Substitutions in a Minibinder for a Sphingomonas PEP-CTERM Protein

The target is a PEP-CTERM protein-sorting domain-containing protein from Sphingomonas. Its binding site is formed mostly by loops, with a few strand residues, and offers both aromatic side chains and exposed backbone.

Target sequence: MKIRTMLAASAALIALSTPAHAAKIIGELSFTGFVAPIGSTKLIDATGLDFLHNNGKAGFGTILSYIGSSGVFAGAICTSGSCGEIADLPTFTGGPINGFLNFYDSLYFDLASISSVQRDPDAANGSLKLIINGTFRAPYYWENTPAVLTLTTQGSGFTTFSATVFDSAVPEPASWAMMIAGFAMLGGALRYSRKSVRVGYSRG

Starting binder, 78 residues: DDNIEIQRYFFLGVILRKETGDKEVFEKFKDITLRYQNGEISAEEALEEFRKLVEEIIENSKDKEKLEKLYERMKKGR

In silico complex, binder last:
């Protein structure tokens, strides 16, 4: 009885002291696909984007090819013309879209918000650039990671887009501690070594 | 960084599932990743298991040259 209880407690301690190697998803991927405007025939005037399947079928759009990669995506090439999925943007003012990018039901980019819609009428045929905030997600295996997706398209009707998705992970809390310590040291030095500086503060 | 290299193998497993049409291919990559994440194997052990797994998949493939090119690019980060 007591020996089994002690072994169970030891097993629980071992389980509590065996942390997972949780890690953020670090990488950048550039890719292309087909798109059509929503709400206009011109992409510069679009109020949404219809991302197209490579055969024009309804549903999720097709990521056609990878054109640059680093980190988790490094060396990735896609030879099939079906390299992942991108969901439609019915509006630029809508709420979140989970699974906005879907790489074979294994790695996702979840759209949280569109932070910028840039329209440049001076570009050839007018251009549209989106800046999209979101999260990399690889369920059960990797830590959810802040990420940004930039997407550019131009022209009218059925055309192509170019996009880059990349992690925007912030430094660990230790970086903040170092900044605070540096600021405190600077403040202390000013207080002790520059009394005239403090007087200047008060009068200035 | 060991985590970046293991993540490259994780994503390579995603691509190889698609390229081979073998649904169980990625499950093997996930198993190695999970055992590393849980501390059951070291990064060095996980990378060796990944290398052996990829080489086996390539050897058994009808498209060896294509998969070899994919693997070489992943190893070089290009």
């Amino acid at each position: 009885m007591k020996i089994r209880t002690m072994l169970a407690a030891s097993a629980a301690l071992i389980a509590l002291s065996t942390p997972a190697h949780a890690a953020k998803i670090i990488g950048e991927l550039s890719f292309t696909g087909f798109v059509a405007p929503i709400g206009s025939t011109k992409l510069i005037d679009a109020t949404g984007l219809d991302f197209l399947h490579n055969n024009g079928k309804a549903g999720f759009g097709t990521i056609l090819s990878y054109i640059g990669s680093s980190g988790v995506f490094a060396g990735a090439i896609c030879t099939s013309g079906s390299c992942g999925e991108i969901a439609d943007l019915p509006t630029f003012t809508g709420g979140p879209i989970n699974g906005f990018l879907n790489f074979y039901d294994s790695l996702y980019f979840d759209l949280a918000s569109i932070s910028s819609v840039q329209r440049d009428p001076d570009a050839a045929n007018g251009s549209l650039k989106l800046i999209i905030n979101g999260t990399f997600r690889a369920p059960y295996y990797w830590e959810n990671t802040p990420a940004v997706l930039t997407l550019t398209t131009q022209g009218s009707g059925f055309t192509t887009f170019s996009a880059t998705v990349f992690d925007s992970a912030v430094p660990e809390p230790a970086s903040w501690a170092m900044m605070i310590a540096g600021f405190a040291m600077l403040g202390g030095a000013l207080r002790y070594s520059r009394k005239s500086v403090r007087v200047g503060y008060s009068r200035g | 960084d060991d985590n970046i290299e293991i993540q490259r193998y994780f994503f390579l497993g995603v691509i190889l599932r698609k390229e081979t049409g073998d649904k169980e291919v990625f499950e093997k990559f996930k198993d190695i990743t999970l055992r590393y994440q849980n501390g059951e194997i070291s990064a060095e052990e996980a990378l060796e298991e990944f290398r052996k797994l990829v080489e086996e998949i390539i050897e058994n493939s009808k498209d060896k040259e294509k998969l070899e090119k994919l693997y070489e690019r992943m190893k070089k980060g290009r």

All structures and changes in binding described here come from computation, not experiment. Each candidate is made from the working design, the best so far, and compared with it. Residues belong to the binder unless identified as the target's.

1. Phe10Leu, Lys18Arg and Arg73His alter residues that touch, respectively, target Ala138, Tyr141 and Trp142; target Tyr104; and target Gly75 and Ile77. Predicted binding is greatly reduced. No reliable pose emerges, so the loss of the aromatic ring at position 10 is only one possible cause.

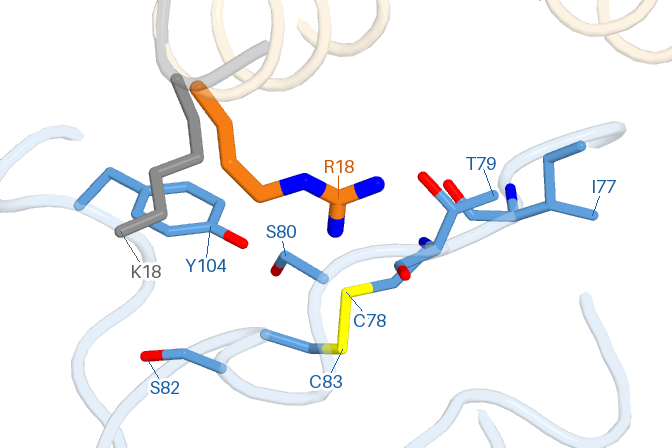
Lys18Arg, laid onto the earlier pose near target Ser80, Ser82 and Tyr104, with the old side chain gray, the new one orange and target residues blue. Throughout, dashed lines are the polar contacts of just the one model drawn; only those that persist from model to model count as bonds in the text.

2. Arg17Ser replaces a hydrogen-bond donor to the backbone of target Tyr104, and Arg78Pro a residue grazing target Gly75. Predicted binding is reduced. Pro78 rests on target Ser69, Ser70 and Ala74, but Ser17, probably too short, makes no lasting contact. Gln37 also loses its bond to the backbone of target Ala22.

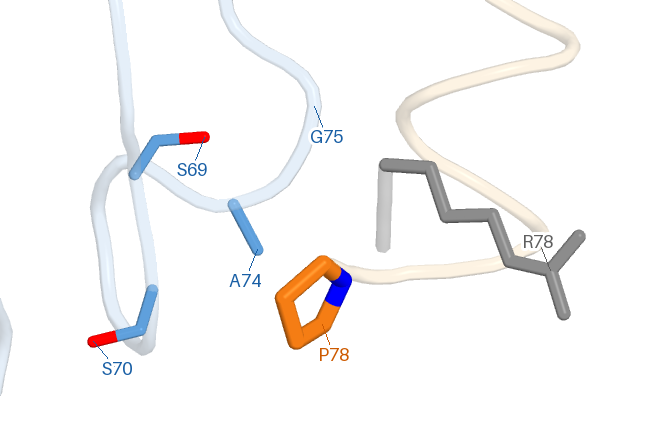
Arg78Pro beside target Ser69, Ser70, Ala74 and Gly75.

3. Asn3Phe, Ile15Asn and Lys18Phe change residues lying against target Ala23, Ala76 and Tyr104, respectively. The result is a large reduction in predicted binding, with no dependable pose. A polar amide may suit the methyl group of target Ala76 poorly, though the three effects cannot be separated.

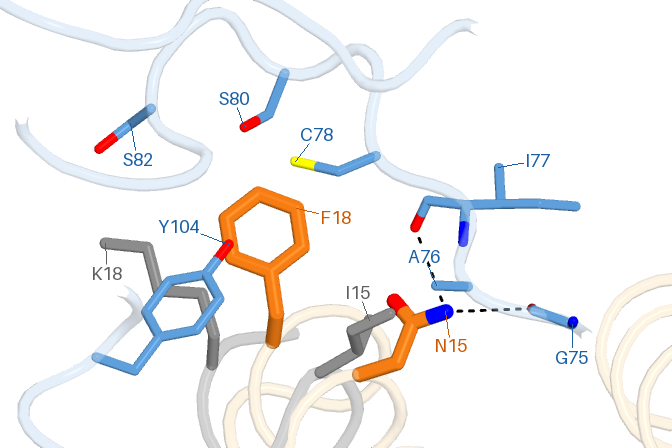
Lys18Phe and Ile15Asn near target Ala76, Ser80, Ser82 and Tyr104.

4. Arg8Ile is paired with Lys30Val. The arginine bonds to the backbone of target Gly71 and touches target Ala74, while the lysine lies on target Tyr141. Predicted binding is reduced, and the pose is uncertain. Both replacements are shorter and nonpolar, and isoleucine cannot supply the arginine's hydrogen bond.

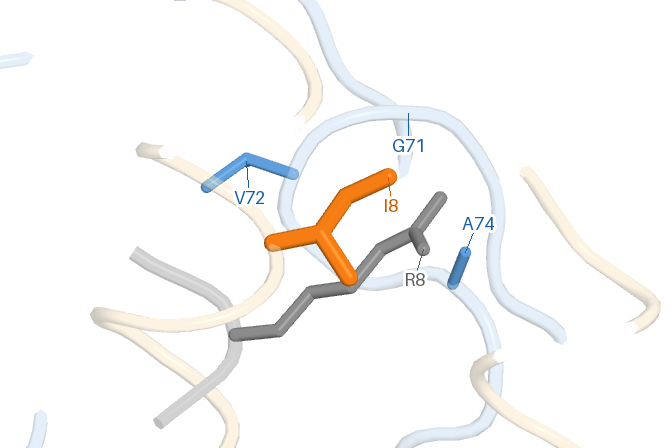
Arg8Ile with target Gly71, Val72 and Ala74.

5. Phe10Thr removes the ring beside target Tyr141 and Trp142, while Lys18Glu and Lys30Arg change the lysines on target Tyr104 and Tyr141. This candidate has reduced predicted binding and cannot be placed reliably. Either the lost ring or the reversed charge could contribute.

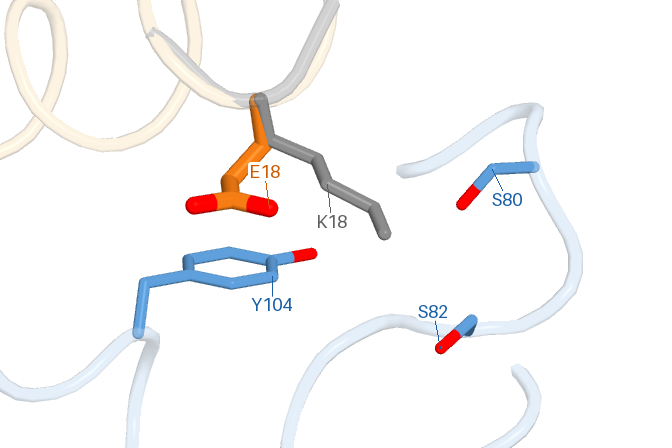
Lys18Glu, laid onto the earlier pose, with target Ser80, Ser82 and Tyr104.

6. Phe10Tyr adds a hydroxyl to the ring that meets target Ala138, Tyr141 and Trp142, and Val54Thr changes a helix 3 residue with no steady target contact. Predicted binding is improved, and both substitutions enter the working design. Tyr10 keeps both aromatic partners and bonds to the backbone of target Ser106. Since Thr54 stays off the interface, tyrosine is the likelier contributor, although it is not tested alone.

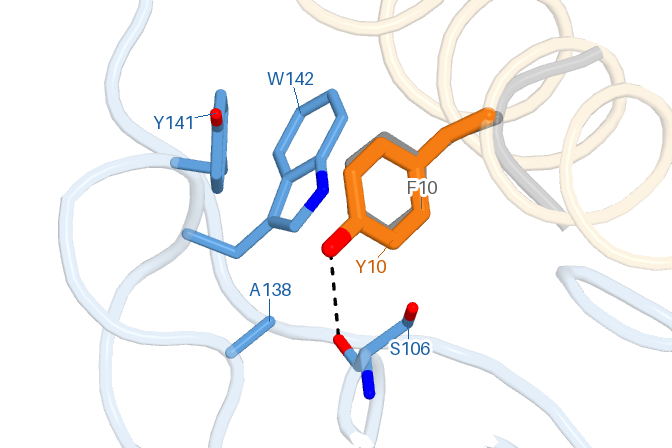
Phe10Tyr among target Ser106, Ala138, Tyr141 and Trp142.

7. Phe11Leu changes the ring nestled among target Val72, Phe73, Ala76, Phe103 and Leu107, and Arg73Leu the side chain on target Gly75 and Ile77. Predicted binding is sharply reduced, with no trustworthy pose. Leucine may be too small to fill the hydrophobic pocket around position 11.

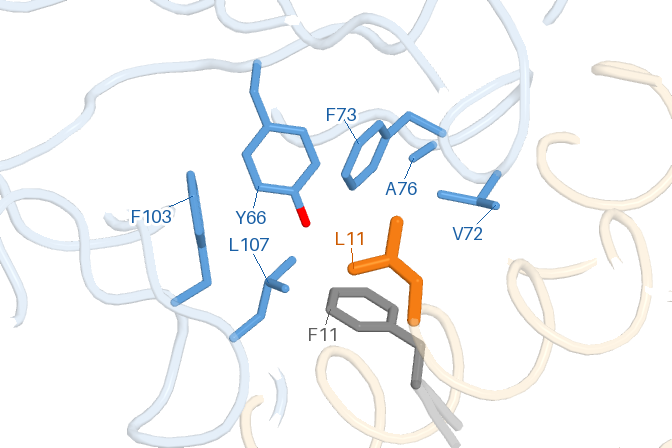
Phe11Leu amid target Val72, Phe73, Ala76, Phe103 and Leu107.

8. Val14Met, Thr33Ala and Gly77Ala come together. Val14 touches target Tyr104, Thr33 touches target Tyr141 and Trp142, and Gly77 skims target Ser69, Ser70 and Ala74. Predicted binding is greatly improved, and all three are carried forward. In a shifted pose, Met14 spans target Tyr104, Ser106 and Trp142, Ala33 keeps target Tyr141, and Ala77 meets target Ala74. Ile4 also gains target Gly71 and Val72. Methionine's flexible reach plausibly fills space that valine cannot, but the gain belongs to the set.

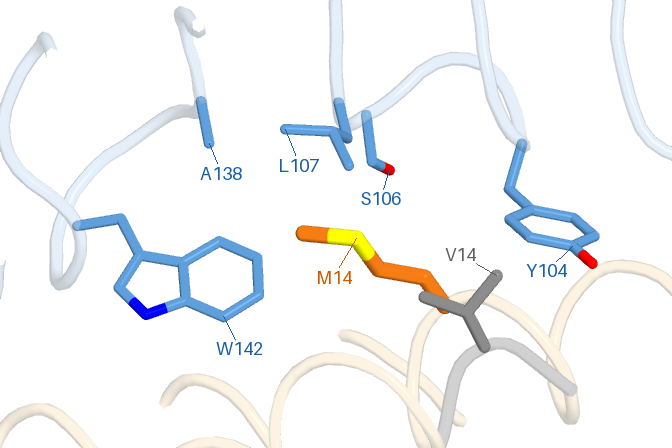
Val14Met with target Tyr104, Ser106, Leu107 and Trp142.

9. Tyr10Ser replaces a ring that now bonds to the backbone of target Pro139 and lies against target Tyr141 and Trp142. Lys30Arg changes a contact with target Tyr140. A large reduction in predicted binding follows. The pose moves, and Arg30 keeps its partner. Ser10 still touches both aromatics but loses the bond and presumably covers much less of them.

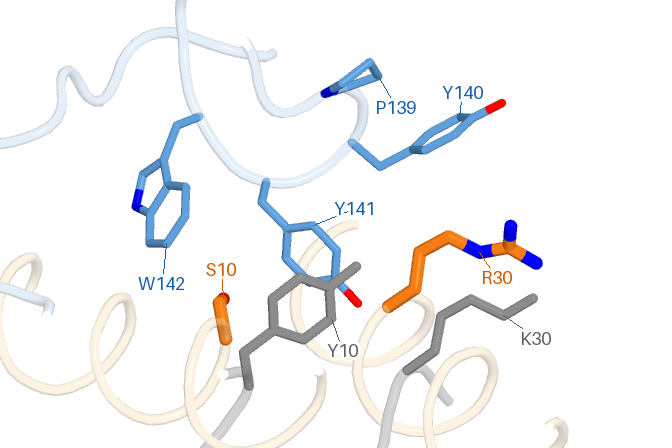
Tyr10Ser and Lys30Arg near target Pro139, Tyr140, Tyr141 and Trp142.

10. Met14Asn changes the residue spanning target Tyr104, Ser106 and Trp142. Glu19Ile and Lys66Glu alter a hydrogen bond and a packing contact, respectively, with target Thr79. Predicted binding is greatly reduced. The binder shifts, Asn14 bonds to target Ser106 but misses target Trp142, and both Thr79 contacts disappear. One new polar bond apparently cannot offset these losses.

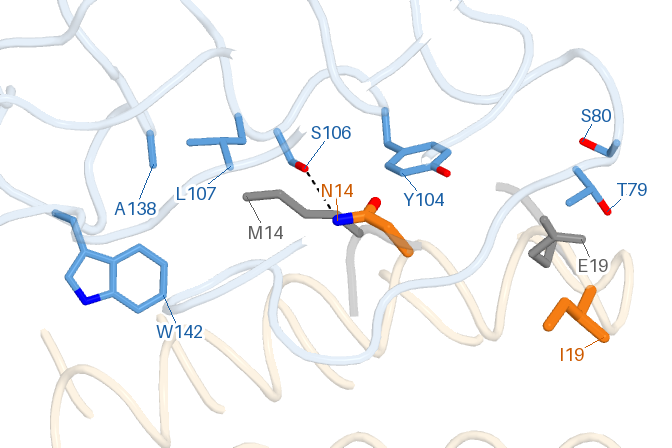
Met14Asn and Glu19Ile with target Thr79, Tyr104, Ser106 and Trp142.

11. Arg8Phe replaces the donor to the backbone of target Gly71, and Ile15Trp enlarges a residue touching target Tyr104. Predicted binding is much reduced. Trp15 reaches target Tyr66, Phe73, Ala76 and Tyr104, but the pose changes, Phe8 finds no steady partner, and Ile4 leaves target Gly71 and Val72. The added bulk may displace the helix, or the missing arginine may release it.

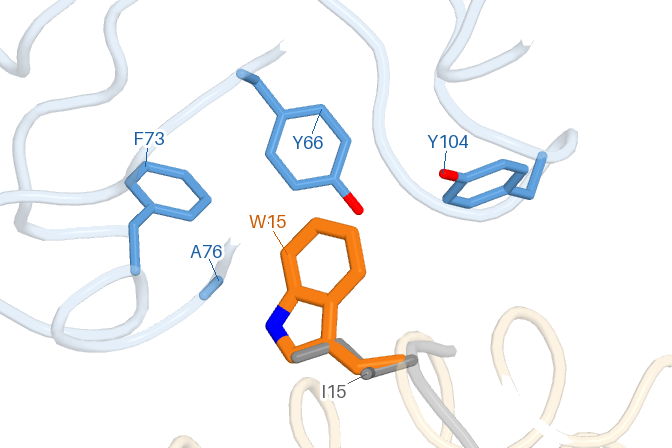
Ile15Trp with target Tyr66, Phe73, Ala76 and Tyr104, the old binder laid onto the new pose.

12. Gln7Phe is combined with Lys30Phe. Gln7 touches target Val72, Tyr141 and Trp142 and hydrogen-bonds to the last, while Lys30 rests on target Tyr140. Predicted binding is strongly reduced. In the altered pose, Phe30 keeps its partner, and Phe7 meets target Ile25, Val72 and Trp142 without a hydrogen bond. Position 7 may need a polar tip.

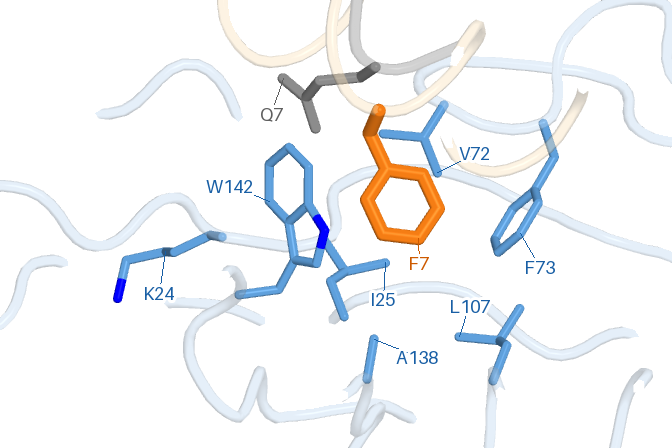
Gln7Phe near target Ile25, Val72 and Trp142.

13. Tyr36Ser and Met74Phe change peripheral residues, the first brushing target His21 and Tyr141, the second target Ala74 and Gly75. Predicted binding is improved, and the working design takes both. Ser36 has no steady contact and Phe74 remains marginal, so their own contacts do not explain the gain. The pose does shift: Asp1 forms a backbone bond with target His21, and Arg8 moves its bond from target Gly71 to the backbone of target Ala74.

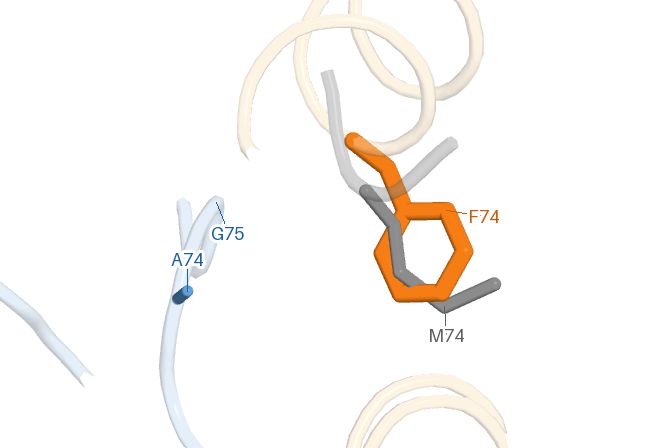
Met74Phe beside target Ala74 and Gly75.

14. Tyr10Arg exchanges the ring against target Tyr141 and Trp142, and Lys66Thr shortens a residue just reaching target Thr79. Predicted binding is greatly reduced. Arg10 keeps both neighbors and bonds to the backbone of target Tyr141, and Thr66 settles on target Thr79. However, Gln7 and Ala33 lose target Tyr141, suggesting that arginine supports this patch less well than a ring.

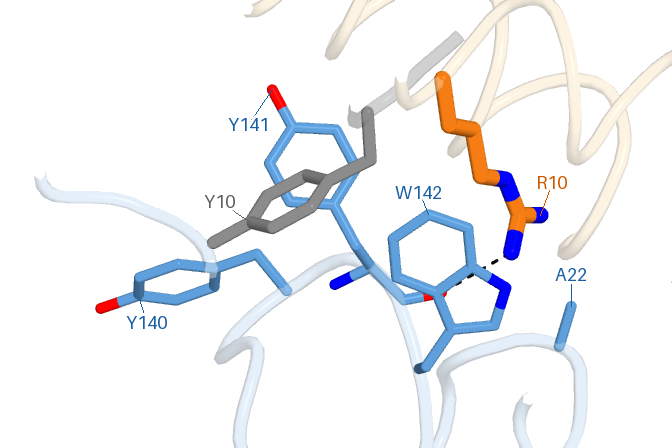
Tyr10Arg with target Ala22, Tyr140, Tyr141 and Trp142.

15. Gln7Asp changes the residue bonded to target Trp142. Lys18His changes one that now touches target Tyr104 and bonds to the backbone of target Ser82. Predicted binding is essentially unchanged, and the working design stays. Asp7 bonds to target Tyr141 and Trp142, while His18 keeps the lysine's bond and adds one to target Ser80. Asp1 loses its bond to target His21. Both replacements seem able to fill the original polar roles.

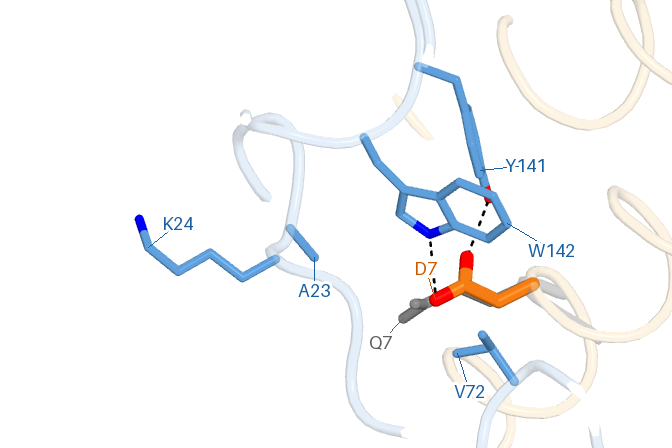
Gln7Asp near target Val72, Tyr141 and Trp142.

16. Ile4Ala, Phe11Val and Leu34Ser each shrink a side chain. Ile4 touches target Gly71 and Val72, Phe11 touches target Leu29, Phe73, Ala76, Tyr104 and Leu107, and Leu34 touches target Tyr141. Predicted binding is sharply reduced. Ser34 keeps its partner, but Ala4 loses contact and Val11 reaches only target Val72 and Phe73. As with Leu11, an underfilled pocket is a likely contributor.

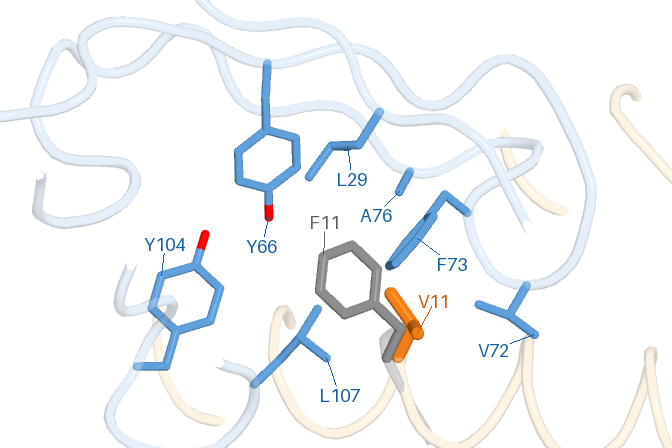
Phe11Val among target Leu29, Val72, Phe73, Ala76, Tyr104 and Leu107.

17. Tyr10Phe, Ile15Leu and Arg73Phe alter residues on target Tyr141 and Trp142, target Ala76 and Tyr104, and target Ile77, respectively. The candidate shows greatly reduced predicted binding. All three keep their partners, though the pose shifts and contacts made by Asp1, Ile4 and Gln7 are lost. The result agrees with a preference for Tyr10, but the contacts offer no clear cause.

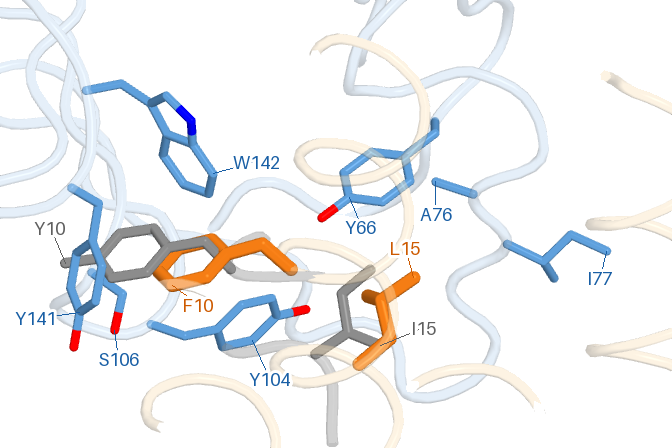
Ile15Leu and Tyr10Phe with target Ala76, Tyr104, Tyr141 and Trp142.

18. Arg8His and Glu19Asp shorten residues that hydrogen-bond to target Ala74 and Thr79, respectively. Predicted binding is greatly reduced, and no reliable pose is found. Both replacements are polar, but they may fall short of their partners.

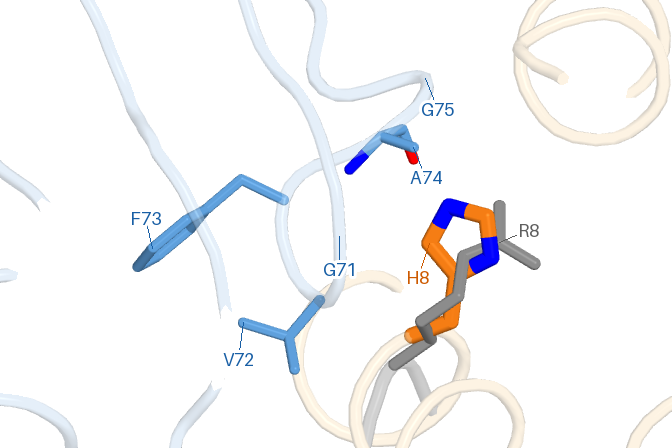
Arg8His near target Gly71, Val72 and Ala74.

The best design overall is candidate 13, which carries Phe10Tyr, Val14Met, Thr33Ala, Tyr36Ser, Val54Thr, Met74Phe and Gly77Ala. Its predicted binding is greatly improved over the start, and its interface is modelled with confidence.

Final sequence: DDNIEIQRYYFLGMILRKETGDKEVFEKFKDIALRSQNGEISAEEALEEFRKLTEEIIENSKDKEKLEKLYERFKKAR

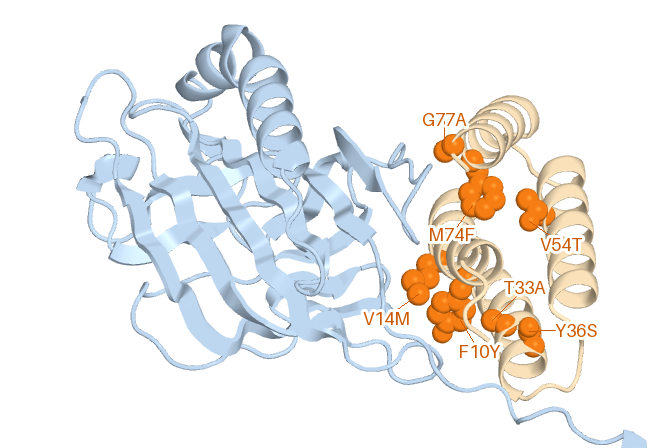
The whole final complex, with the target pale blue, the binder pale orange and the side chains that differ from the start as orange spheres.

Helix 1 carries most of the interface. At its center, the predictions favor tyrosine at position 10 against target Tyr141 and Trp142, phenylalanine at 11 in the pocket of target Leu29, Phe73, Ala76 and Leu107, methionine at 14 across target Tyr104, Ser106 and Leu107, and isoleucine at 15 on target Ala76 and Tyr104.

Around that core they favor hydrogen-bonding side chains: glutamine or aspartate at 7 for target Trp142, arginine at 8 and 17 for the backbone of target Ala74 and Tyr104, lysine or histidine at 18 for target Ser82, and glutamate at 19 for target Thr79. Ala33, Leu34 and Gln37 in helix 2 border target Tyr141, and Leu70 and Arg73 in helix 4 cover target Ile77.

Because the substitutions come in groups, these preferences are inferences. The predictions argue against shrinking the rings at 10 and 11, shortening the long polar side chains at 8, 17 and 19, and trading hydrogen-bonding groups for hydrophobic bulk.